The target is a rhodanese-like domain-containing protein from Ellagibacter: MGFRSWRFCVVLKADNLVQINTPADAEANLDSSDYVFIDLRKADDYKAGHIKGAIAADMDACKGGDFQNGVDTMKAALKDATGSESGADKKLVLICYSGKTYAQAGTNVLSVIGANMDNVFTLEGGMKVWTGATEA

The starting binder is a nanobody, numbered sequentially along its chain: EVQLVESGGGLVQPGGSLTLSCAASGSISGFDYMAWYRQAPGKKRELVAGIFSSGKTFYMDSVKGRFTISRDNAKNSVYLQMNSLRAEDTAVYYCAAVRYRPGIFRFYWGQGTLVTVSS

The predicted pose of the binder on its target:
């Protein structure tokens, strides 16, 4: 068998396919068992105050280049929250400071661990613009 | 340009075994992550197993205990040993590689190799 296989080279852009969840949509679903809200900010900022019910998955090291740390952190958080390292059938709403670079890191991590990317959303504007329920 | 070349797919009976191989070509070195994904007809592509450059592995629940991923950094290759195969493992299997840097995330795919598990 002497074939030279074709290859697919897919480069995920900085603006990858992250669906937007508005603050109003997120607030309407804070108590829904179909949603998992995931706070990607530094652990100390999460502890100081986060969206009600959000779980922590600090992506700071991953954003800085430690991809393995990002994957390990996200898998553990999702297993604790859903029983599945990939998030099961839940809608996953990523929360960052402003809805940009931490969300990108979290999205890249989720794509690698096999999450259903149709269910991955980024909270528009992040914590910077959030006015809904919070806890510490 | 990155080229990923899969081999080892084929027809196998339920309970059988196959080994898939994926060789990277071109100027790629130091992939941060390599993995196998699969896609059955009419279904979304799903992760099967992944391995970091550190050697740390992870598996989706449906294949834990049956599949083993391994990496040969000198050959820029990744392998998937598939044991105790089931009909639901029938799919096109794709090799993937990731290069990650701050601000850069590049995901490379192979062409795929068909695995059919049938009596």
């Amino acid at each position: 068998m002497g074939f030279r296989s074709w290859r697919f080279c897919v480069v995920l852009k900085a603006d990858n396919l992250v669906q937007i969840n508005t603050p109003a949509d997120a607030e309407a679903n804070l108590d829904s068992s179909d949603y998992v809200f995931i706070d990607l900010r530094k652990a100390d900022d999460y502890k100081a105050g986060h969206i009600k019910g959000a779980i922590a998955a600090d992506m700071d090291a991953c954003k800085g280049g430690d991809f393995q740390n990002g994957v390990d952190t996200m898998k553990a958080a999702l297993k604790d929250a859903t029983g599945s390292e990939s998030g099961a059938d839940k809608k996953l709403v990523l929360i960052c400071y402003s809805g940009k670079t931490y969300a990108q890191a979290g999205t890249n991590v989720l794509s690698v661990i096999g999450a259903n990317m149709d269910n991955v959303f980024t909270l528009e504007g992040g914590m910077k613009v959030w006015t809904g329920a919070t806890e510490a | 340009e990155v080229q990923l070349v899969e081999s080892g797919g084929g027809l196998v009976q339920p309970g059988g075994s196959l080994t898939l191989s994926c060789a990277a070509s071109g100027s790629i070195s130091g992939f941060d992550y390599m993995a196998w994904y699969r896609q059955a007809p009419g279904k979304k592509r799903e992760l099967v197993a992944g391995i970091f450059s550190s050697g740390k592995t992870f598996y989706m629940d449906s294949v834990k205990g049956r599949f083993t991923i391994s990496r040969d950094n000198a050959k820029n290759s990744v392998y998937l040993q598939m044991n105790s195969l089931r009909a639901e493992d029938t799919a096109v299997y794709y090799c993937a590689a990731v290069r990650y840097r701050p601000g850069i995330f590049r995901f490379y795919w192979g062409q795929g190799t068909l695995v059919t598990v049938s009596s």

Every structure, gain, loss and tie described here is computed rather than measured.

Does the binder become less sticky with phenylalanine in place of Tyr33, serine in place of Lys56 and histidine in place of Phe105? Tyr33 touches target Val112, Lys56 meets target Gln68 and Asp72, and Phe105 nestles among target Leu12, Phe67, Asn108 and Val112.

Yes, predicted binding is far weaker, with no reliable pose, so the substitutions are dropped. Losing the Asp72 salt bridge and making a greasy contact more polar could both contribute.

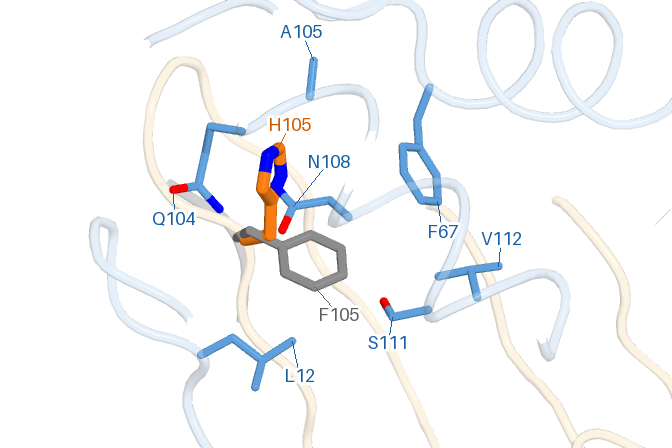
Histidine (orange) in place of Phe105 (gray), laid onto the earlier pose, with target Leu12, Phe67 and Val112 (blue). Only one of the repeated predictions is pictured each time, with dashes for its possible hydrogen bonds; a bond that most other predictions lack is treated as absent in the text.

Is binding impaired by leucine in place of Phe105 and proline in place of Arg106, its CDR3 neighbor with no steady contact?

Yes, predicted binding is severely impaired, and placement is uncertain. Leucine may underfill the ring's space, while proline may distort the loop.

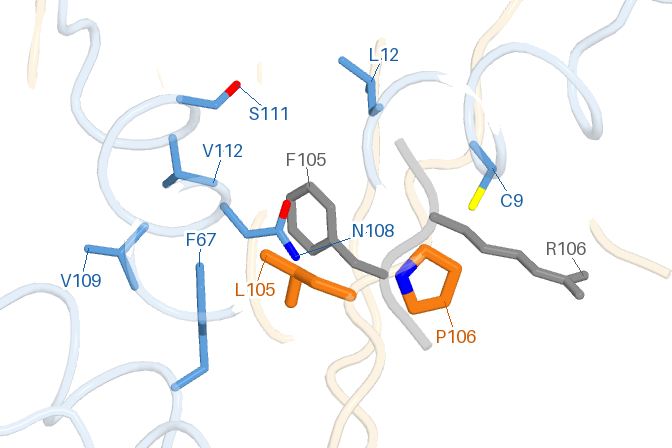
Leucine at 105 and proline at 106, with target Leu12, Phe67 and Val112.

Is binding tighter or looser with just phenylalanine in place of Tyr33 and histidine in place of Phe105, both against target Val112?

Far looser, the prediction says, without a dependable pose. Keeping Lys56 does not rescue this pair.

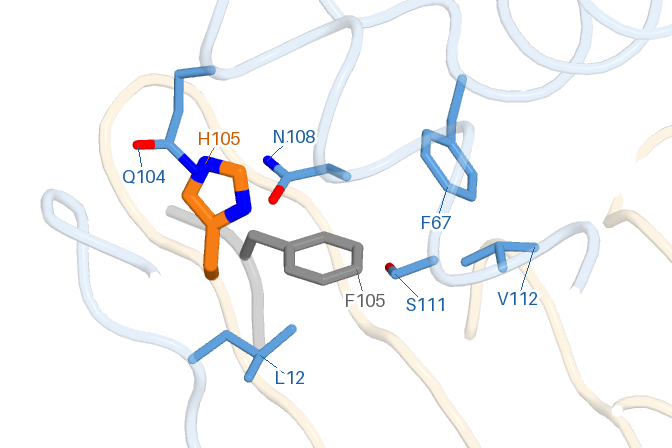
Histidine at 105, laid onto the earlier pose, with target Phe67 and Val112.

Would the binder lose grip with asparagine in place of both Phe52 and Pro102, and aspartate in place of Lys56? In CDR2, Phe52 covers target Phe67, Gln68 and Val71, and Lys56 pairs with target Asp72; Pro102 touches target Gly65.

Yes, its predicted grip loosens greatly, leaving no clear pose. Aspartate probably repels Asp72, and asparagine offers little hydrophobic surface.

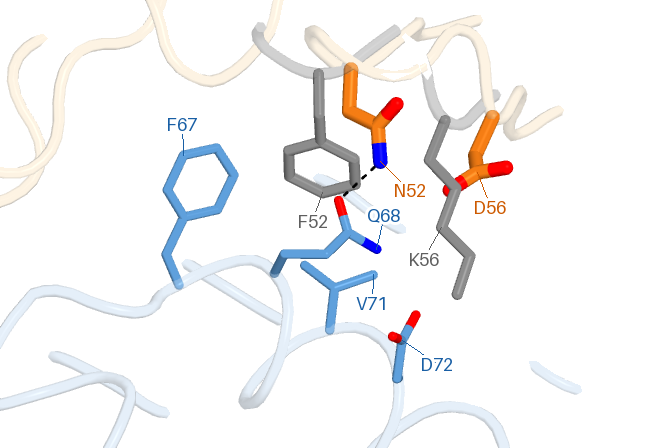
Asparagine at 52 and aspartate at 56, with target Val71 and Asp72.

Does stickiness fall with threonine in place of Phe58, tyrosine in place of the unengaged Arg106 and glycine in place of Phe107? Phe58 rests on target Val71 and Lys75, Phe107 on target Val112.

No, predicted stickiness is about equal, and the starting design stays. In a shifted pose, Thr58 hydrogen-bonds to target Lys75, perhaps offsetting lost packing, while Tyr106 and Gly107 only graze the target.

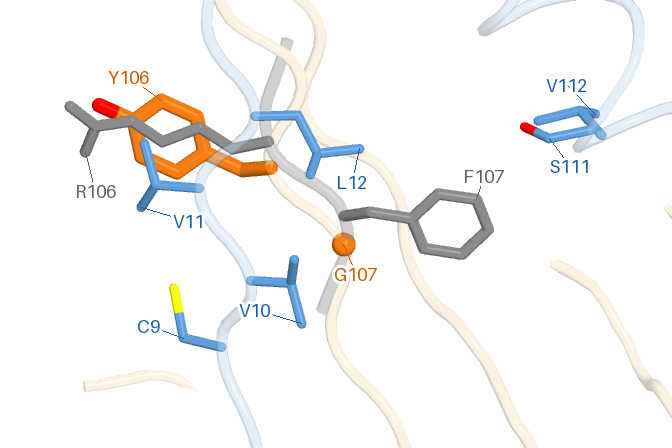
Glycine at 107 and tyrosine at 106, with target Cys9 and Val10.

Is binding impaired by glutamate in place of both Phe58 and Phe105, and methionine in place of Tyr108? The phenylalanines lie against target helices; Tyr108 brushes target Val10.

Yes, predicted binding drops sharply, with no settled pose. Burying a charge beside target Phe67 is probably costly.

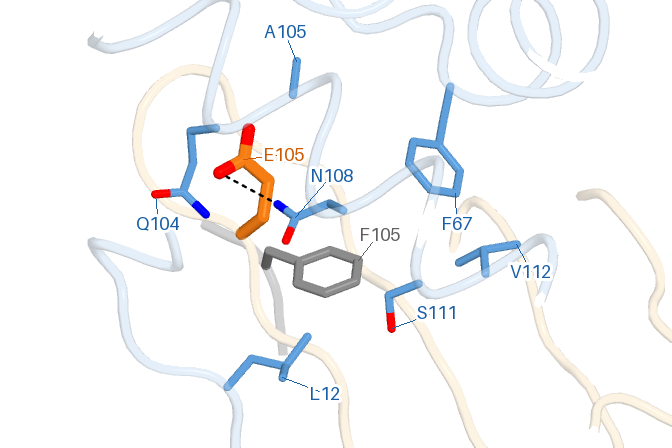
Glutamate at 105, with target Leu12, Phe67 and Val112.

Is binding tighter or looser with asparagine in place of Ser53, arginine in place of Tyr100 and aspartate in place of Phe107? Ser53 lacks steady contacts, Tyr100 hydrogen-bonds to target Cys62's backbone and covers target Gly65 and Phe67, and Phe107 touches target Val112.

Much looser, by prediction, and the pose is unresolved. Charged side chains likely suit these largely nonpolar contacts poorly.

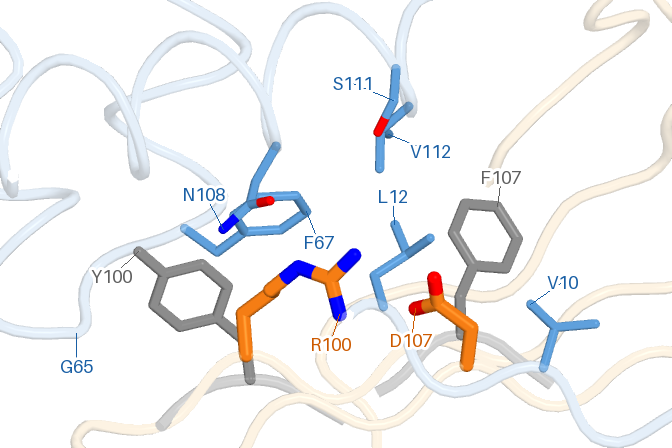
Arginine at 100 and aspartate at 107, laid onto the earlier pose, with target Phe67 and Val112.

Would grip slip with isoleucine in place of Phe52, leucine in place of Phe105 and valine in place of Tyr108? Both phenylalanines touch target Phe67; Tyr108 skims target Val10.

Yes, modelled grip weakens greatly, without a trustworthy pose. Hydrophobicity alone seems insufficient; ring shape may matter.

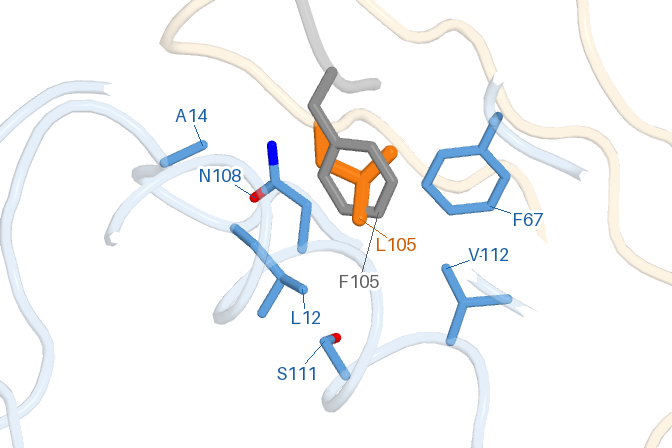
Leucine at 105, with target Phe67, Asn108 and Val112.

Is the binder less sticky with serine in place of Phe52, alanine in place of Val98 and leucine in place of Phe105? All three originals contact target Phe67.

Yes, it is predicted to be less sticky, its placement uncertain. Smaller side chains probably leave Phe67 poorly enclosed.

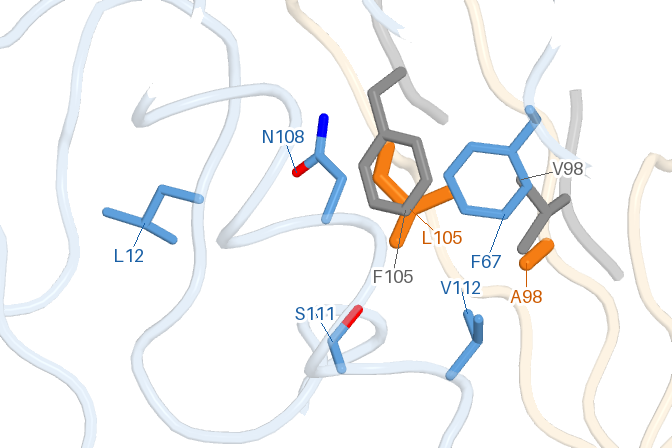
Leucine at 105 and alanine at 98, with target Phe67 and Val112.

Is binding impaired by glutamate in place of Lys56, partner of target Asp72, and alanine in place of Tyr100, partner of target Cys62?

Yes, predicted binding is impaired, and no firm pose emerges. Charge repulsion and losing tyrosine's ring and hydrogen bond are plausible causes.

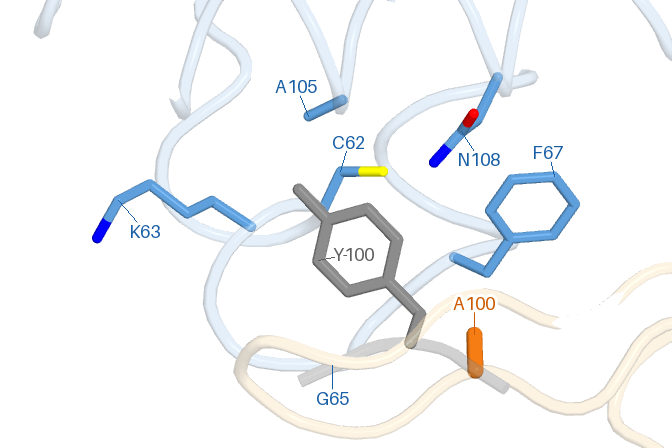
Alanine at 100, with target Cys62, Gly65 and Phe67.

Is binding tighter or looser with arginine in place of Lys56, beside target Asp72, and asparagine in place of Pro102, against target Gly65?

Far looser in the prediction, with no reliable pose. The charge survives, so arginine's shape or the loss of proline's rigidity may be responsible.

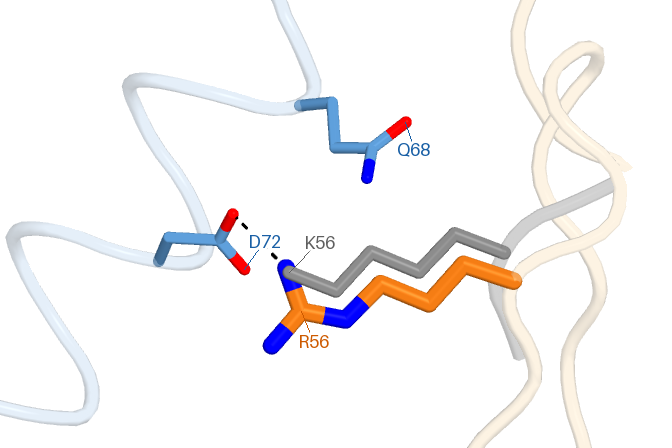
Arginine at 56, with target Gln68 and Asp72.

Would the binder lose grip with leucine in place of both Phe52 and Phe105, and phenylalanine in place of Tyr100? All three originals border target Phe67.

Yes, expected grip falls steeply, and placement is unclear. Losing two rings and the hydroxyl that reaches target Cys62 may undermine the fit.

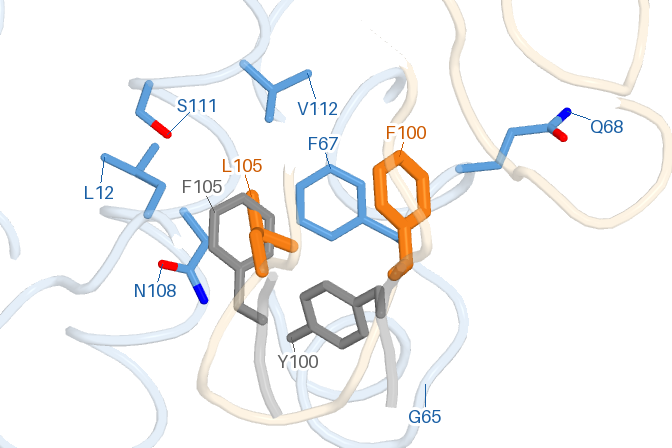
Leucine at 105 and phenylalanine at 100, with target Gly65 and Phe67.

Does stickiness fall with phenylalanine in place of Tyr33, serine in place of Arg106 and leucine in place of Phe107? Both original rings touch target Val112; Arg106 has no steady partner.

No, the binder is predicted to be stickier, and becomes the best design so far. The pose shifts: CDR1's Phe33 reaches target Phe67 as well as Val112, Ser106 meets target Lys13, and Leu107 forms a backbone-to-backbone hydrogen bond with target Leu12. Binder Pro102, Tyr108 and Gln111 gain contacts with target Gly64, Val11 and Phe8, respectively. A closer fit along the target's N-terminal loop may explain the gain.

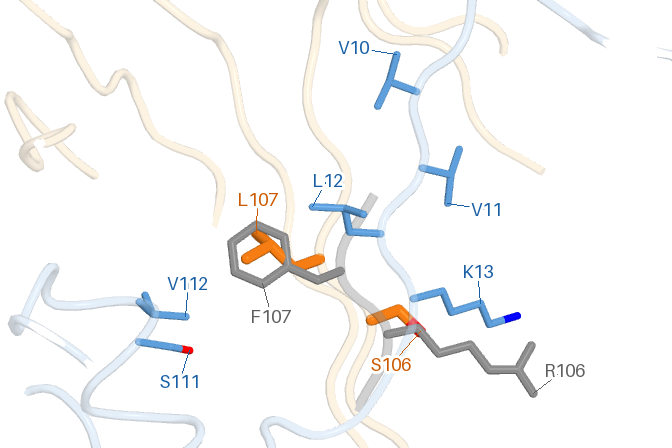
Leucine at 107 and serine at 106, with target Leu12 and Lys13.

Is this new design impaired by tyrosine in place of both Phe33 and Ser106, and threonine in place of Phe58? Phe33 touches target Phe67 and Val112, Ser106 target Lys13, and Phe58 target Lys75.

Yes, predicted binding weakens, so these are discarded. Tyr33 keeps both contacts, Thr58 hydrogen-bonds to Lys75, and Tyr106 meets target Val11. These contacts do not readily explain the loss.

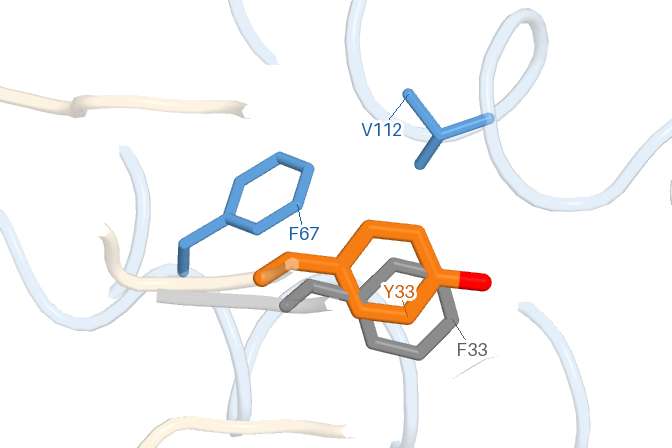
Tyrosine at 33, with target Phe67 and Val112.

Is binding tighter or looser with leucine in place of Phe58, tryptophan in place of Phe105 and glutamine in place of Leu107? Phe58 meets target Lys75, Leu107 bonds to target Leu12, and Phe105 now touches target Asp15, Phe67, Asn108 and Val112.

Much looser, as computed, with no convincing pose. Tryptophan may be too bulky, though this round does not isolate it.

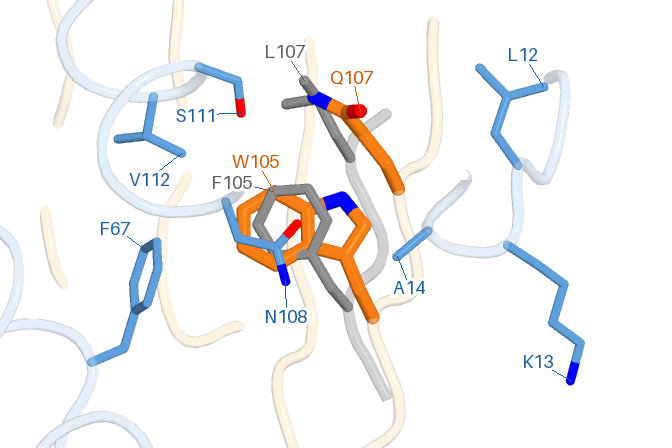
Tryptophan at 105 and glutamine at 107, with target Leu12 and Phe67.

Would grip slip with aspartate in place of Phe58, against target Lys75, and methionine in place of Leu107, bonded to target Leu12?

No, predicted grip tightens, and both substitutions are kept. Asp58 forms a salt bridge with Lys75, and Met107 settles against target Val112. These apparently outweigh what the shifted pose gives up, including binder Gln3's and Gln111's contacts with target Cys9 and Phe8.

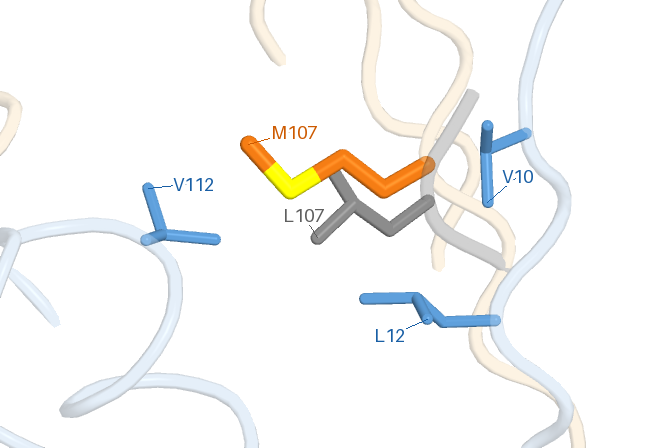
Methionine at 107, with target Leu12 and Val112.

Is the binder less sticky with phenylalanine in place of Asp58, proline in place of Arg101 and leucine in place of Met107? Asp58 and Met107 engage target Lys75 and Val112; Arg101 has no steady contact.

Yes, far less sticky, by prediction. The pose moves, Phe58 rests on target Val71 and Lys75, and binder Phe52 regains target Phe67, but Leu107 merely grazes target Ser111. The lost salt bridge probably hurts, and Pro101, also unengaged, may strain CDR3.

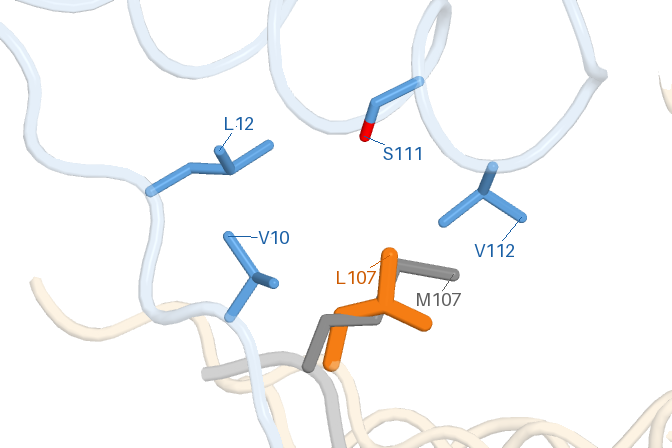
Leucine at 107, with target Ser111 and Val112.

Is binding impaired by tyrosine in place of Arg99, valine in place of Ile104 and arginine in place of Ser106? Arg99 lacks steady contacts, Ile104 brushes target Ala14, and Ser106 skims target Val11 and Leu12.

Not at all; predicted binding is enhanced, and all three are kept. Tyr99 and Val104 make no lasting contact, and Arg106 only brushes target Val10 and Leu12, leaving the gain unexplained.

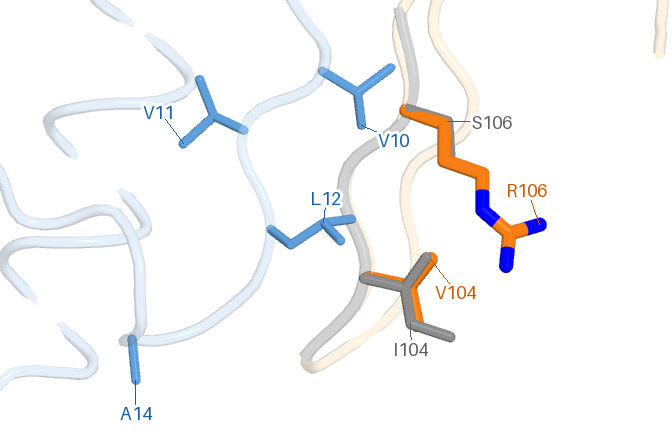
Arginine at 106 and valine at 104, with target Val10, Leu12 and Ala14.

The best design overall carries Phe33, Asp58, Tyr99, Val104 and Met107, has a confidently modelled interface, and is predicted to bind far better than the start: EVQLVESGGGLVQPGGSLTLSCAASGSISGFDFMAWYRQAPGKKRELVAGIFSSGKTDYMDSVKGRFTISRDNAKNSVYLQMNSLRAEDTAVYYCAAVYYRPGVFRMYWGQGTLVTVSS

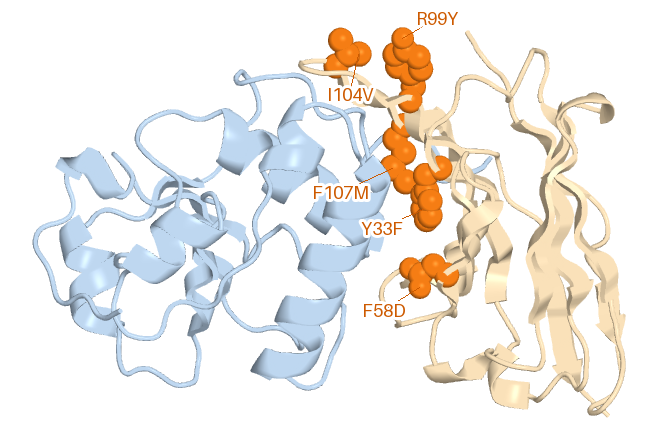
The final complex, with target pale blue, binder pale orange and side chains differing from the start as orange spheres.

The predictions favor a hydrophobic cluster around target Phe67 and Val112: aromatic Phe33, Tyr100 and Phe105, compact Val98 and flexible Met107. Binder Phe52 covers target Gln68 and Val71, and Pro102 rests on target Gly65. Binder Tyr100 and Tyr37 hydrogen-bond to the target backbone at Cys62 and Val112, and Ser54 to target Gln68. Binder Lys56, Asp58 and Asp61 complement the charges of target Asp72, Lys75 and Lys79, although both binder aspartates lie near target Glu85.

The predictions disfavor putting charge into the cluster or shrinking its central rings. Every variant altering binder Phe52, Lys56, Tyr100, Pro102 or Phe105 fares worse, though none of these is changed alone. Binder positions 58, 106 and 107 offer more room for change.